The target was the bacterial citrate lyase acyl carrier protein: MELKVAAVAGTTDKNDIFISIEPSSQGIEISLKSKVMEQFGDNIRETIENTLKDMGISSAKIEAEDNGAVEVVIMSRVQTAVMRSAQSTKYIWK

The starting nanobody, numbered sequentially rather than by an antibody scheme, was: QVQLVESGGGLVQPGRSLRLSCAASGYTGDILRMAWYRQAPGKQRELVASIFRFGATIYADSVKGRFTISRDNGKNTVYLQMNSLKPEDTAVYYCNVGFDDYWGQGTQVTVSS

Folding the sequences together gives this model.
Amino acid sequence: MELKVAAVAGTTDKNDIFISIEPSSQGIEISLKSKVMEQFGDNIRETIENTLKDMGISSAKIEAEDNGAVEVVIMSRVQTAVMRSAQSTKYIWK
Amino acid sequence: QVQLVESGGGLVQPGRSLRLSCAASGYTGDILRMAWYRQAPGKQRELVASIFRFGATIYADSVKGRFTISRDNGKNTVYLQMNSLKPEDTAVYYCNVGFDDYWGQGTQVTVSS
């Protein structure tokens, strides 16, 4: 799957994560801020990275603002942002 | 000491334009998200627009198509171009560094015939 345009998903509301993604040629770069950064920051980063990998994305710039999202929400927002960035209506769930 | 200084507010007639600016100083590192909020008398503060470091934007439905947020990352400065102003846009506009919850003192925008 190829990213084509910048896209976003989610909100900055409590218990949500806001994801911004754009195409890149420089591998995966994640800028993360989280309300639970000290305790769960590495887990959130890993969830974002693994979701991108599962969707076949090897290069992207990601900005994420987490206000306490659970893992399934993080996965869902990343997936939505990727599909919007790739301008794809087809999603292959793994 | 993080400081946010807004400027560019004023009194204008409906249908006119204003451009707001806000410079952030004293922030260590890159600012992930900058935003404009507004608060009319007797109402809760509401998001007007946000912009992320890479350029992604969010707009409130009530301003979409009329307002444009932009930023200069080299100056840690955010801008709000407000076109086709309406009386309902009358409010104090606040600059915000979103996640870190830093706020400016606000600048008054009044749209009145």
């Amino acid at each position: 799957m190829e990213l084509k345009v910048a896209a976003v998903a989610g909100t900055t509301d409590k218990n949500d994560i806001f994801i911004s993604i754009e195409p890149s040629s420089q591998g995966i770069e994640i800028s993360l801020k989280s309300k639970v950064m000290e305790q769960f920051g590495d887990n959130i980063r890993e969830t974002i990275e693994n979701t991108l990998k599962d969707m076949g994305i090897s290069s992207a710039k990601i900005e994420a603002e987490d206000n306490g999202a659970v893992e399934v929400v993080i996965m869902s927002r990343v997936q939505t942002a990727v599909m919007r960035s790739a301008q794809s209506t087809k999603y292959i769930w793994k | 000491q993080v400081q946010l200084v807004e400027s560019g507010g004023g009194l204008v007639q409906p249908g006119r334009s204003l451009r707001l600016s806000c410079a952030a100083s004293g922030y260590t590192g890159d600012i992930l998200r900058m935003a404009w909020y507004r608060q009319a008398p007797g109402k809760q503060r509401e998001l007007v627009a946000s912009i992320f470091r890479f350029g992604a934007t969010i707009y409130a439905d009530s301003v979409k198509g009329r307002f444009t947020i932009s930023r200069d990352n080299g100056k840690n400065t955010v801008y709000l171009q407000m076109n086709s102003l309406k009386p309902e846009d009358t409010a104090v506009y606040y600059c915000n560094v979103g996640f870190d919850d830093y706020w400016g003192q606000g600048t008054q925008v009044t749209v009145s015939s």

All structures and binding effects here were predicted by computation, and none was measured in a lab.

The first step changed the binder's Arg53 to Leu, in CDR2. The arginine had a hydrogen bond to target Ser31, plus a salt bridge and a backbone hydrogen bond to target Glu63. The mutation seemed to leave predicted affinity about where it was, so the starting design stayed. Leucine kept only the backbone bond, while binder Leu32 gained contact with target Glu65 and binder Phe54 lost target Glu22. The salt bridge was probably worth little overall.

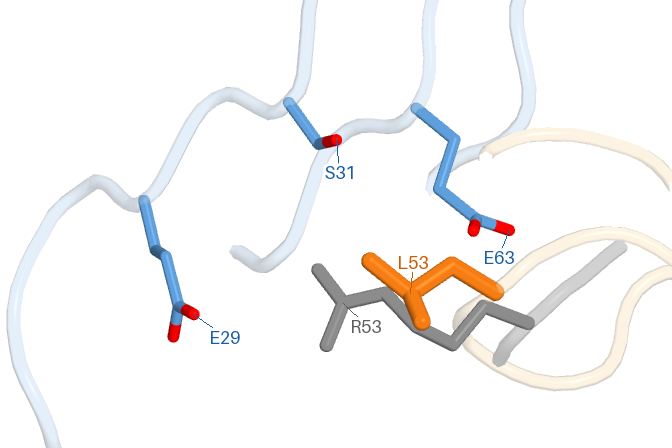
Arg53 to Leu, with the old side chain in gray, the new one in orange, and target Glu29, Ser31 and Glu63 in blue. In every panel, a dashed line is a polar contact in that particular model; a bond that most other predictions lack is treated as absent in the text.

Next came Phe54 to Met, also in CDR2. The ring lay against target Glu22, Lys61 and Glu63, with a backbone hydrogen bond to Glu63. Following this mutation, the binder was predicted to bind far more tightly, and it became the best design so far. Methionine preserved those contacts and added target Ser20. Elsewhere, binder Arg33 reached target Thr12, and binder Arg53 lost its backbone bond. A flexible side chain may fit among these long, charged strand residues better than a rigid ring.

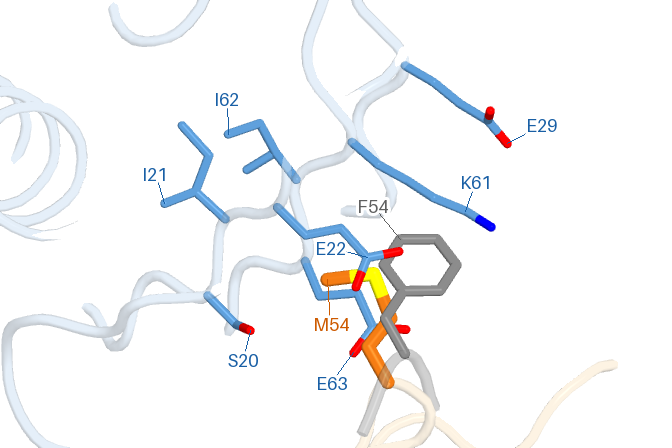
Phe54 to Met, beside target Ser20, Glu22, Lys61 and Glu63.

With Met54 in place, Arg53 went to His. The arginine still had its hydrogen bond to target Ser31 and rested against Glu63 in a salt bridge. According to the prediction, this made the binder better at holding the target, and His53 was carried forward. Histidine bonded to Glu63 through both backbone and side chain. Its compact polar ring may have let the loop sit more comfortably against the target strand.

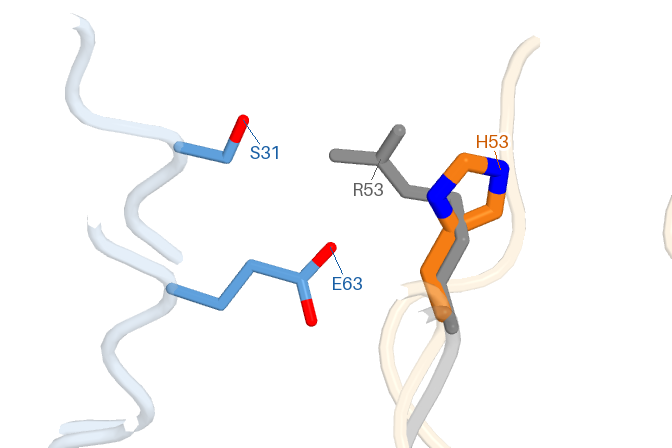
Arg53 to His, with target Ser31 and Glu63.

The next step paired Phe52 to Tyr in CDR2 with Asp100 to Glu in CDR3. Phe52 had been touching target Phe18 and Glu65, and Asp100 formed a salt bridge with target Lys33. Once both were in the sequence, expected affinity was far lower, and neither was kept. The model could not place the binder with confidence. An added hydroxyl or a longer acid could each have disturbed the fit, but this step did not separate them.

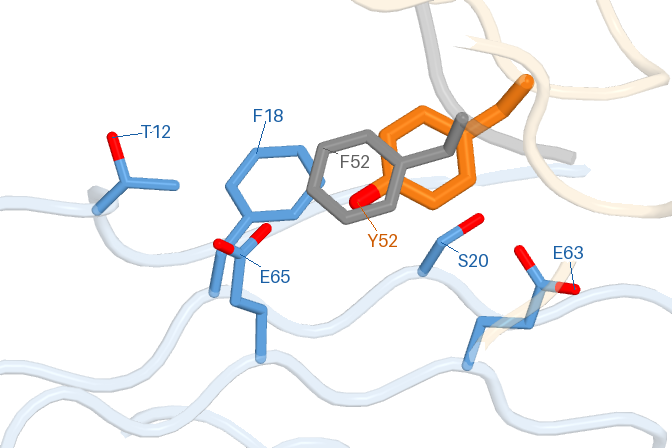
Phe52 to Tyr, near target Phe18, Glu63 and Glu65.

Gly29 to Ser changed a CDR1 position that had no consistent contact with the target. The model said the interface stayed about as strong as in the best design so far, so glycine remained. Serine found no lasting partner either, which probably explains the indifference. Elsewhere, binder Phe99 picked up target Asn67, and binder Asp100 lost its salt bridge to target Lys33.

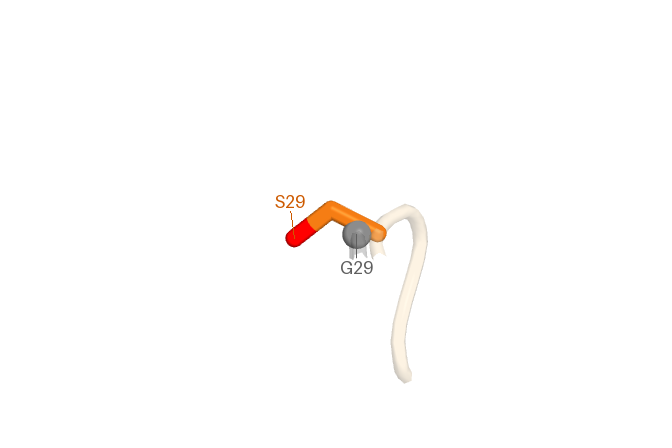
Gly29 to Ser, with no target residue near enough to draw.

Then Arg33 to Tyr in CDR1 was combined with Ile58 to Glu in CDR2. Arg33 touched target Thr12 and Glu65, forming a salt bridge with the latter, while Ile58 leaned on target Phe18. Honestly, this mutant looked like a big step backward in the prediction, and it was dropped. No reliable binding arrangement emerged. Losing the charge pair and putting an acid beside an aromatic ring were both plausible causes.

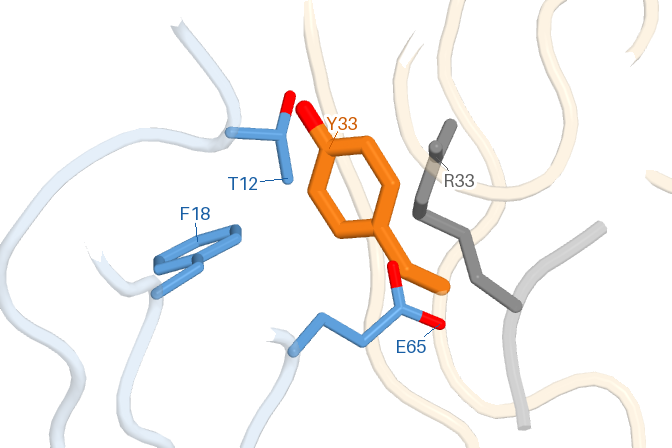
Arg33 to Tyr, with target Thr12, Phe18 and Glu65.

Leu32 to Ser in CDR1 came together with Gly98 to Ala in CDR3. The leucine sat against target Lys33 and Glu63, and the glycine had no regular partner. The pair appeared to leave predicted affinity higher, giving a new best design so far. Ser32 kept the Lys33 contact, and Ala98 only grazed target Glu65. Binder Phe52 gained target Glu63 and binder Phe99 gained target Asn67, while the Asp100 salt bridge disappeared. The aromatic rings may have settled in better, though neither mutation could be credited alone.

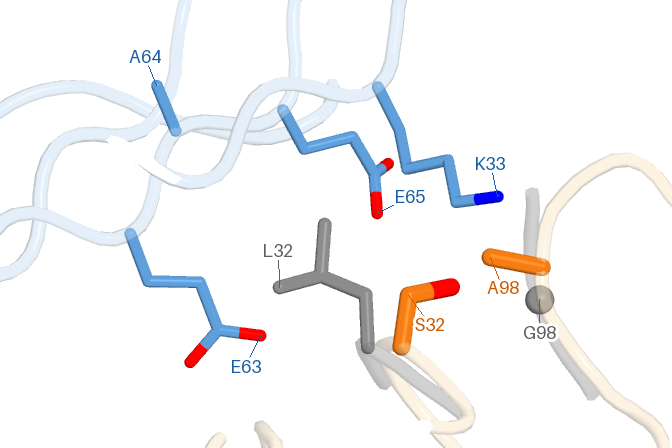
Leu32 to Ser and Gly98 to Ala, near target Lys33, Glu63 and Glu65.

On that background, Phe52 to Tyr was tried by itself. The phenylalanine now contacted target Phe18, Glu63 and Glu65. Following the mutation, the binder was expected to bind far less tightly, so Phe52 stayed. Tyrosine still met Phe18 and Glu63 and made a hydrogen bond to Glu65, but the binder shifted. Its Ser32, Arg33 and Met54 lost touch with target Lys33, Thr12 and Lys61, respectively. Making room for the hydroxyl apparently cost more than the new bond returned.

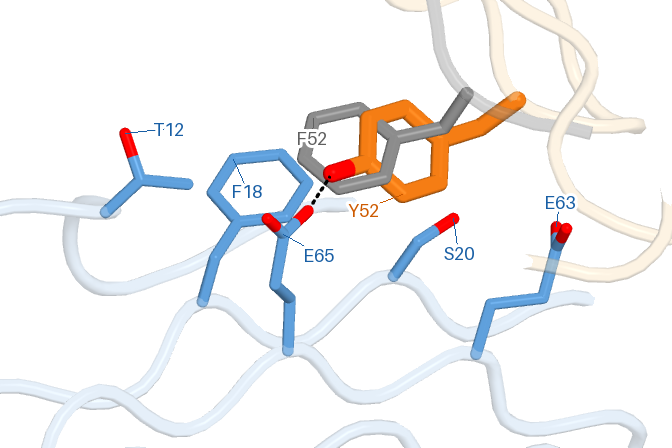
Phe52 to Tyr, among target Thr12, Phe18, Glu63 and Glu65.

Ala56 to Gln and Ile58 to Asn then changed CDR2 residues that both rested on target Phe18. According to the prediction, they made the binder much worse at holding the target, and both were discarded. The modelled complex was too uncertain to read contacts from. Polar amides were probably poor replacements for hydrocarbon around that ring, although either mutation might have done most of the damage.

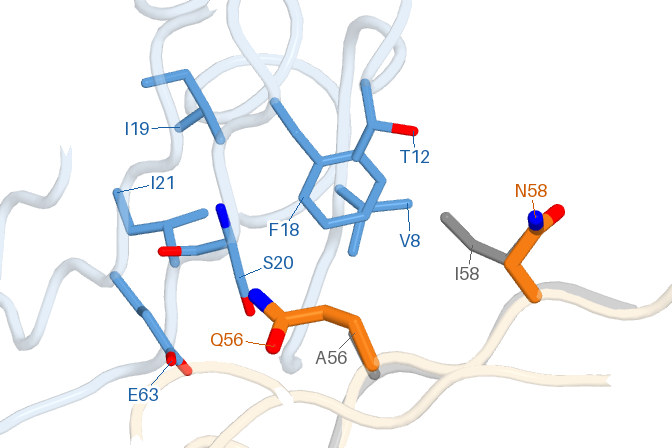
Ala56 to Gln and Ile58 to Asn, overlaid on the earlier design's pose near target Val8, Phe18 and Ser20.

Phe52 to Ile put a branched aliphatic side chain where the ring had met target Phe18, Glu63 and Glu65. With isoleucine in the sequence, computed affinity was far lower, and the best design so far stood. The binder found no dependable position. Hydrophobicity alone was seemingly not enough here, and the reach and flat face of phenylalanine probably mattered.

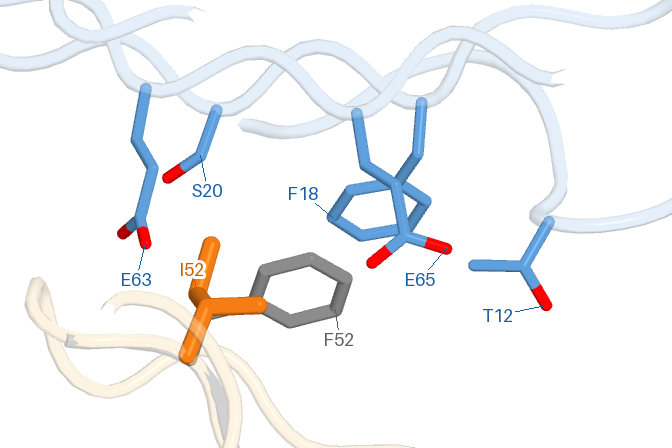
Phe52 to Ile, superimposed on the earlier pose beside target Phe18, Glu63 and Glu65.

Met54 to Phe restored the starting residue. By now the methionine lay along target Ile21, Glu22, Lys61, Ile62 and Glu63, with the backbone hydrogen bond to Glu63. The model said the reversal greatly weakened the interface, so Met54 was retained. Phenylalanine kept the backbone bond and the stretch from Lys61 to Glu63, but traded Ile21 and Glu22 for target Ser31. This supported the idea that methionine fits better across the neighboring strands.

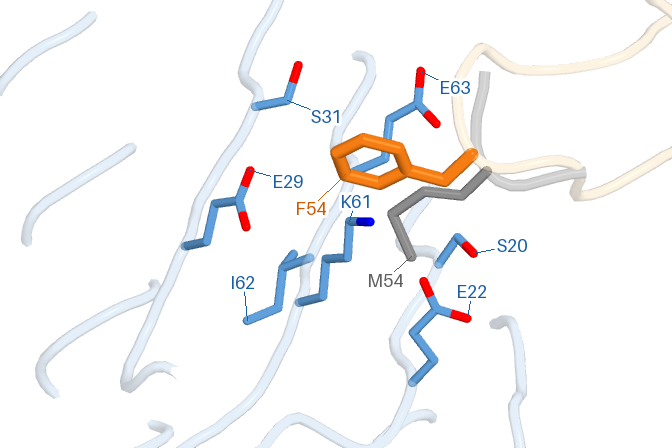
Met54 to Phe, with target Glu22, Ser31, Lys61, Ile62 and Glu63.

Arg33 to Thr replaced the CDR1 side chain that touched target Thr12 and paired with target Glu65. Frankly, the mutant looked like a major setback for predicted binding, and it was not kept. No trustworthy complex came out. Threonine is short and neutral, so it presumably could replace neither the reach nor the charge of arginine.

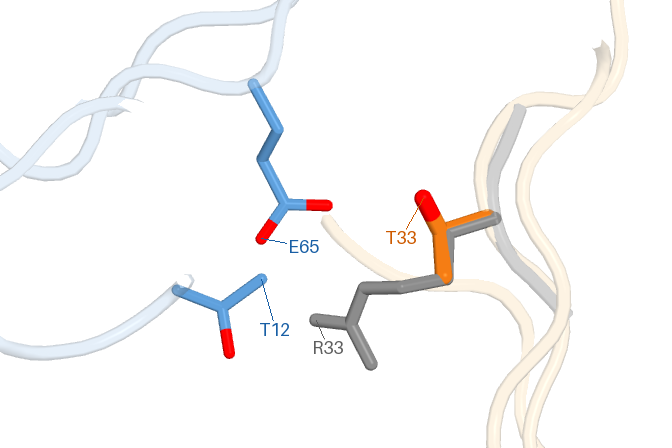
Arg33 to Thr, placed on the earlier pose with target Thr12 and Glu65.

Another step joined Arg33 to Gly with Phe52 to Leu. Both old residues met target Glu65, with the arginine also touching Thr12 and the phenylalanine touching Phe18 and Glu63. These mutations seemed to leave modelled affinity far lower, and they were set aside. The binder's placement was uncertain. Both positions had already been sensitive to single changes, so the missing charge, the missing ring or both could have been responsible.

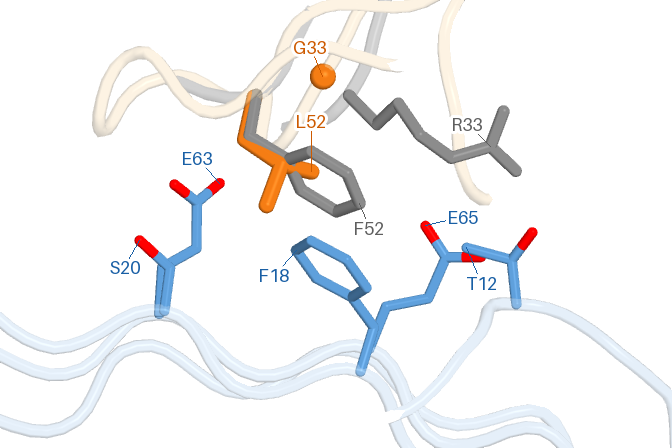
Arg33 to Gly and Phe52 to Leu, overlaid on the earlier pose near target Thr12, Phe18 and Glu65.

In CDR3, Phe99 went to Asn. Its ring had spread over target Lys33, Ser34, Lys35, Glu65 and Asn67. After this mutation, the binder was predicted to hold the target much less tightly, so Phe99 stayed. The model settled on no convincing orientation. Although this patch is polar, lysine and glutamate have hydrocarbon stems, which a broad ring probably covers much better than a small amide.

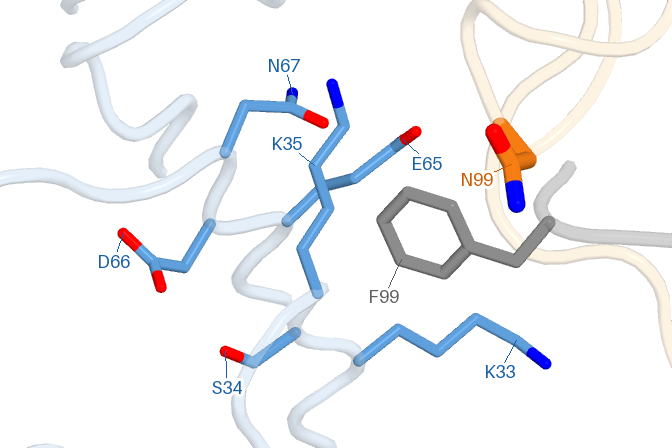
Phe99 to Asn, beside target Lys33, Ser34, Lys35, Glu65 and Asn67.

Arg33 to Asn put a neutral amide in place of the group that contacted target Thr12 and formed the salt bridge to Glu65. By the prediction, this made the binder far worse at holding the target, and arginine was retained. There was no clear bound arrangement to inspect. As with threonine, the ability to hydrogen bond apparently did not make up for a long, positively charged side chain.

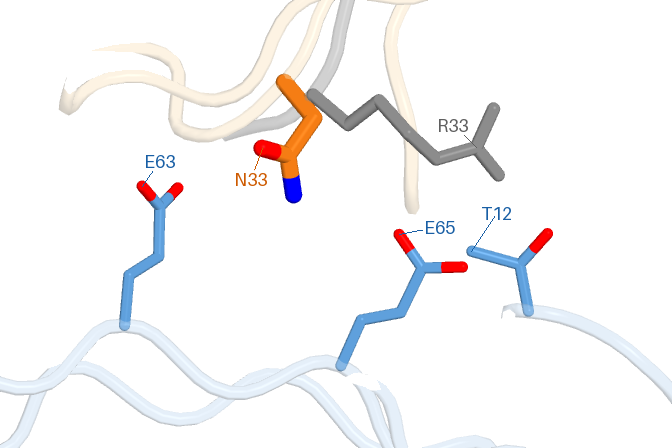
Arg33 to Asn, superimposed on the earlier pose with target Thr12, Glu63 and Glu65.

Arg33 to Asn was then combined with Phe99 to Val. The arginine had engaged target Thr12 and Glu65, and the ring had covered target Lys33 through Lys35, Glu65 and Asn67. Once both mutations were in, predicted affinity was far lower, and neither was adopted. The binder again lacked a reliable placement. Asn33 alone had produced a large predicted loss, so all that could be said for valine was that it offered no rescue.

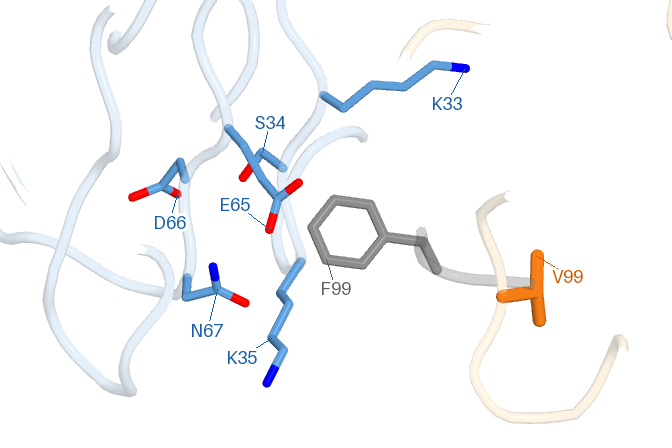
Phe99 to Val, laid over the earlier pose near target Lys33, Ser34, Lys35 and Asn67.

The best design overall carried Leu32 to Ser, Arg53 to His, Phe54 to Met and Gly98 to Ala. It had a confidently modelled interface and was predicted to bind far better than the starting nanobody.

Its sequence was: QVQLVESGGGLVQPGRSLRLSCAASGYTGDISRMAWYRQAPGKQRELVASIFHMGATIYADSVKGRFTISRDNGKNTVYLQMNSLKPEDTAVYYCNVAFDDYWGQGTQVTVSS

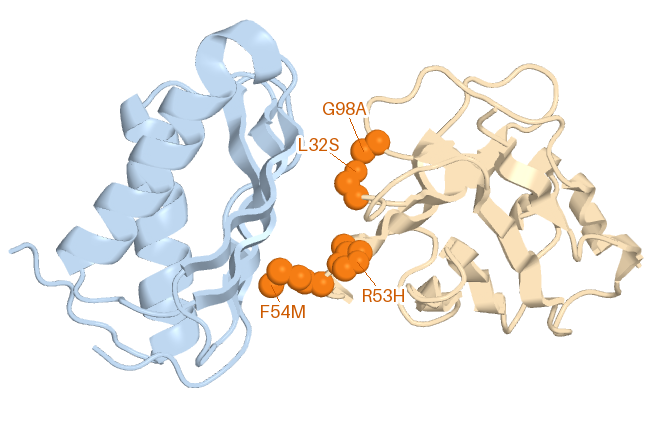
The whole final complex, with the target in pale blue, the binder in pale orange, and side chains that differ from the start as orange spheres.

Against this target, the predictions favored an interface carried by binder positions 33, 52, 54 and 99. Position 33 needed the length and charge of arginine opposite target Glu65. Position 52 needed plain phenylalanine against target Phe18, since neither tyrosine nor isoleucine could stand in. Flexible methionine was preferred at 54, spanning the target strands around Glu22 and Lys61, and a broad aromatic ring at 99, over target Lys33 to Lys35.

In support, the predictions favored histidine at binder position 53, which joined Met54 in backbone hydrogen bonding to target Glu63, although its side-chain bond did not persist in the final design. They also favored nonpolar Ala56 and Ile58 on target Phe18, and small Ser32 and Ala98, but those positions were only tested in double mutants. The salt bridges from binder Arg53 and Asp100 looked dispensable. The changes to avoid were shortening and neutralizing Arg33, reshaping Phe52, returning phenylalanine to 54, swapping Phe99 for a small polar residue and, probably, surrounding target Phe18 with polar or charged side chains.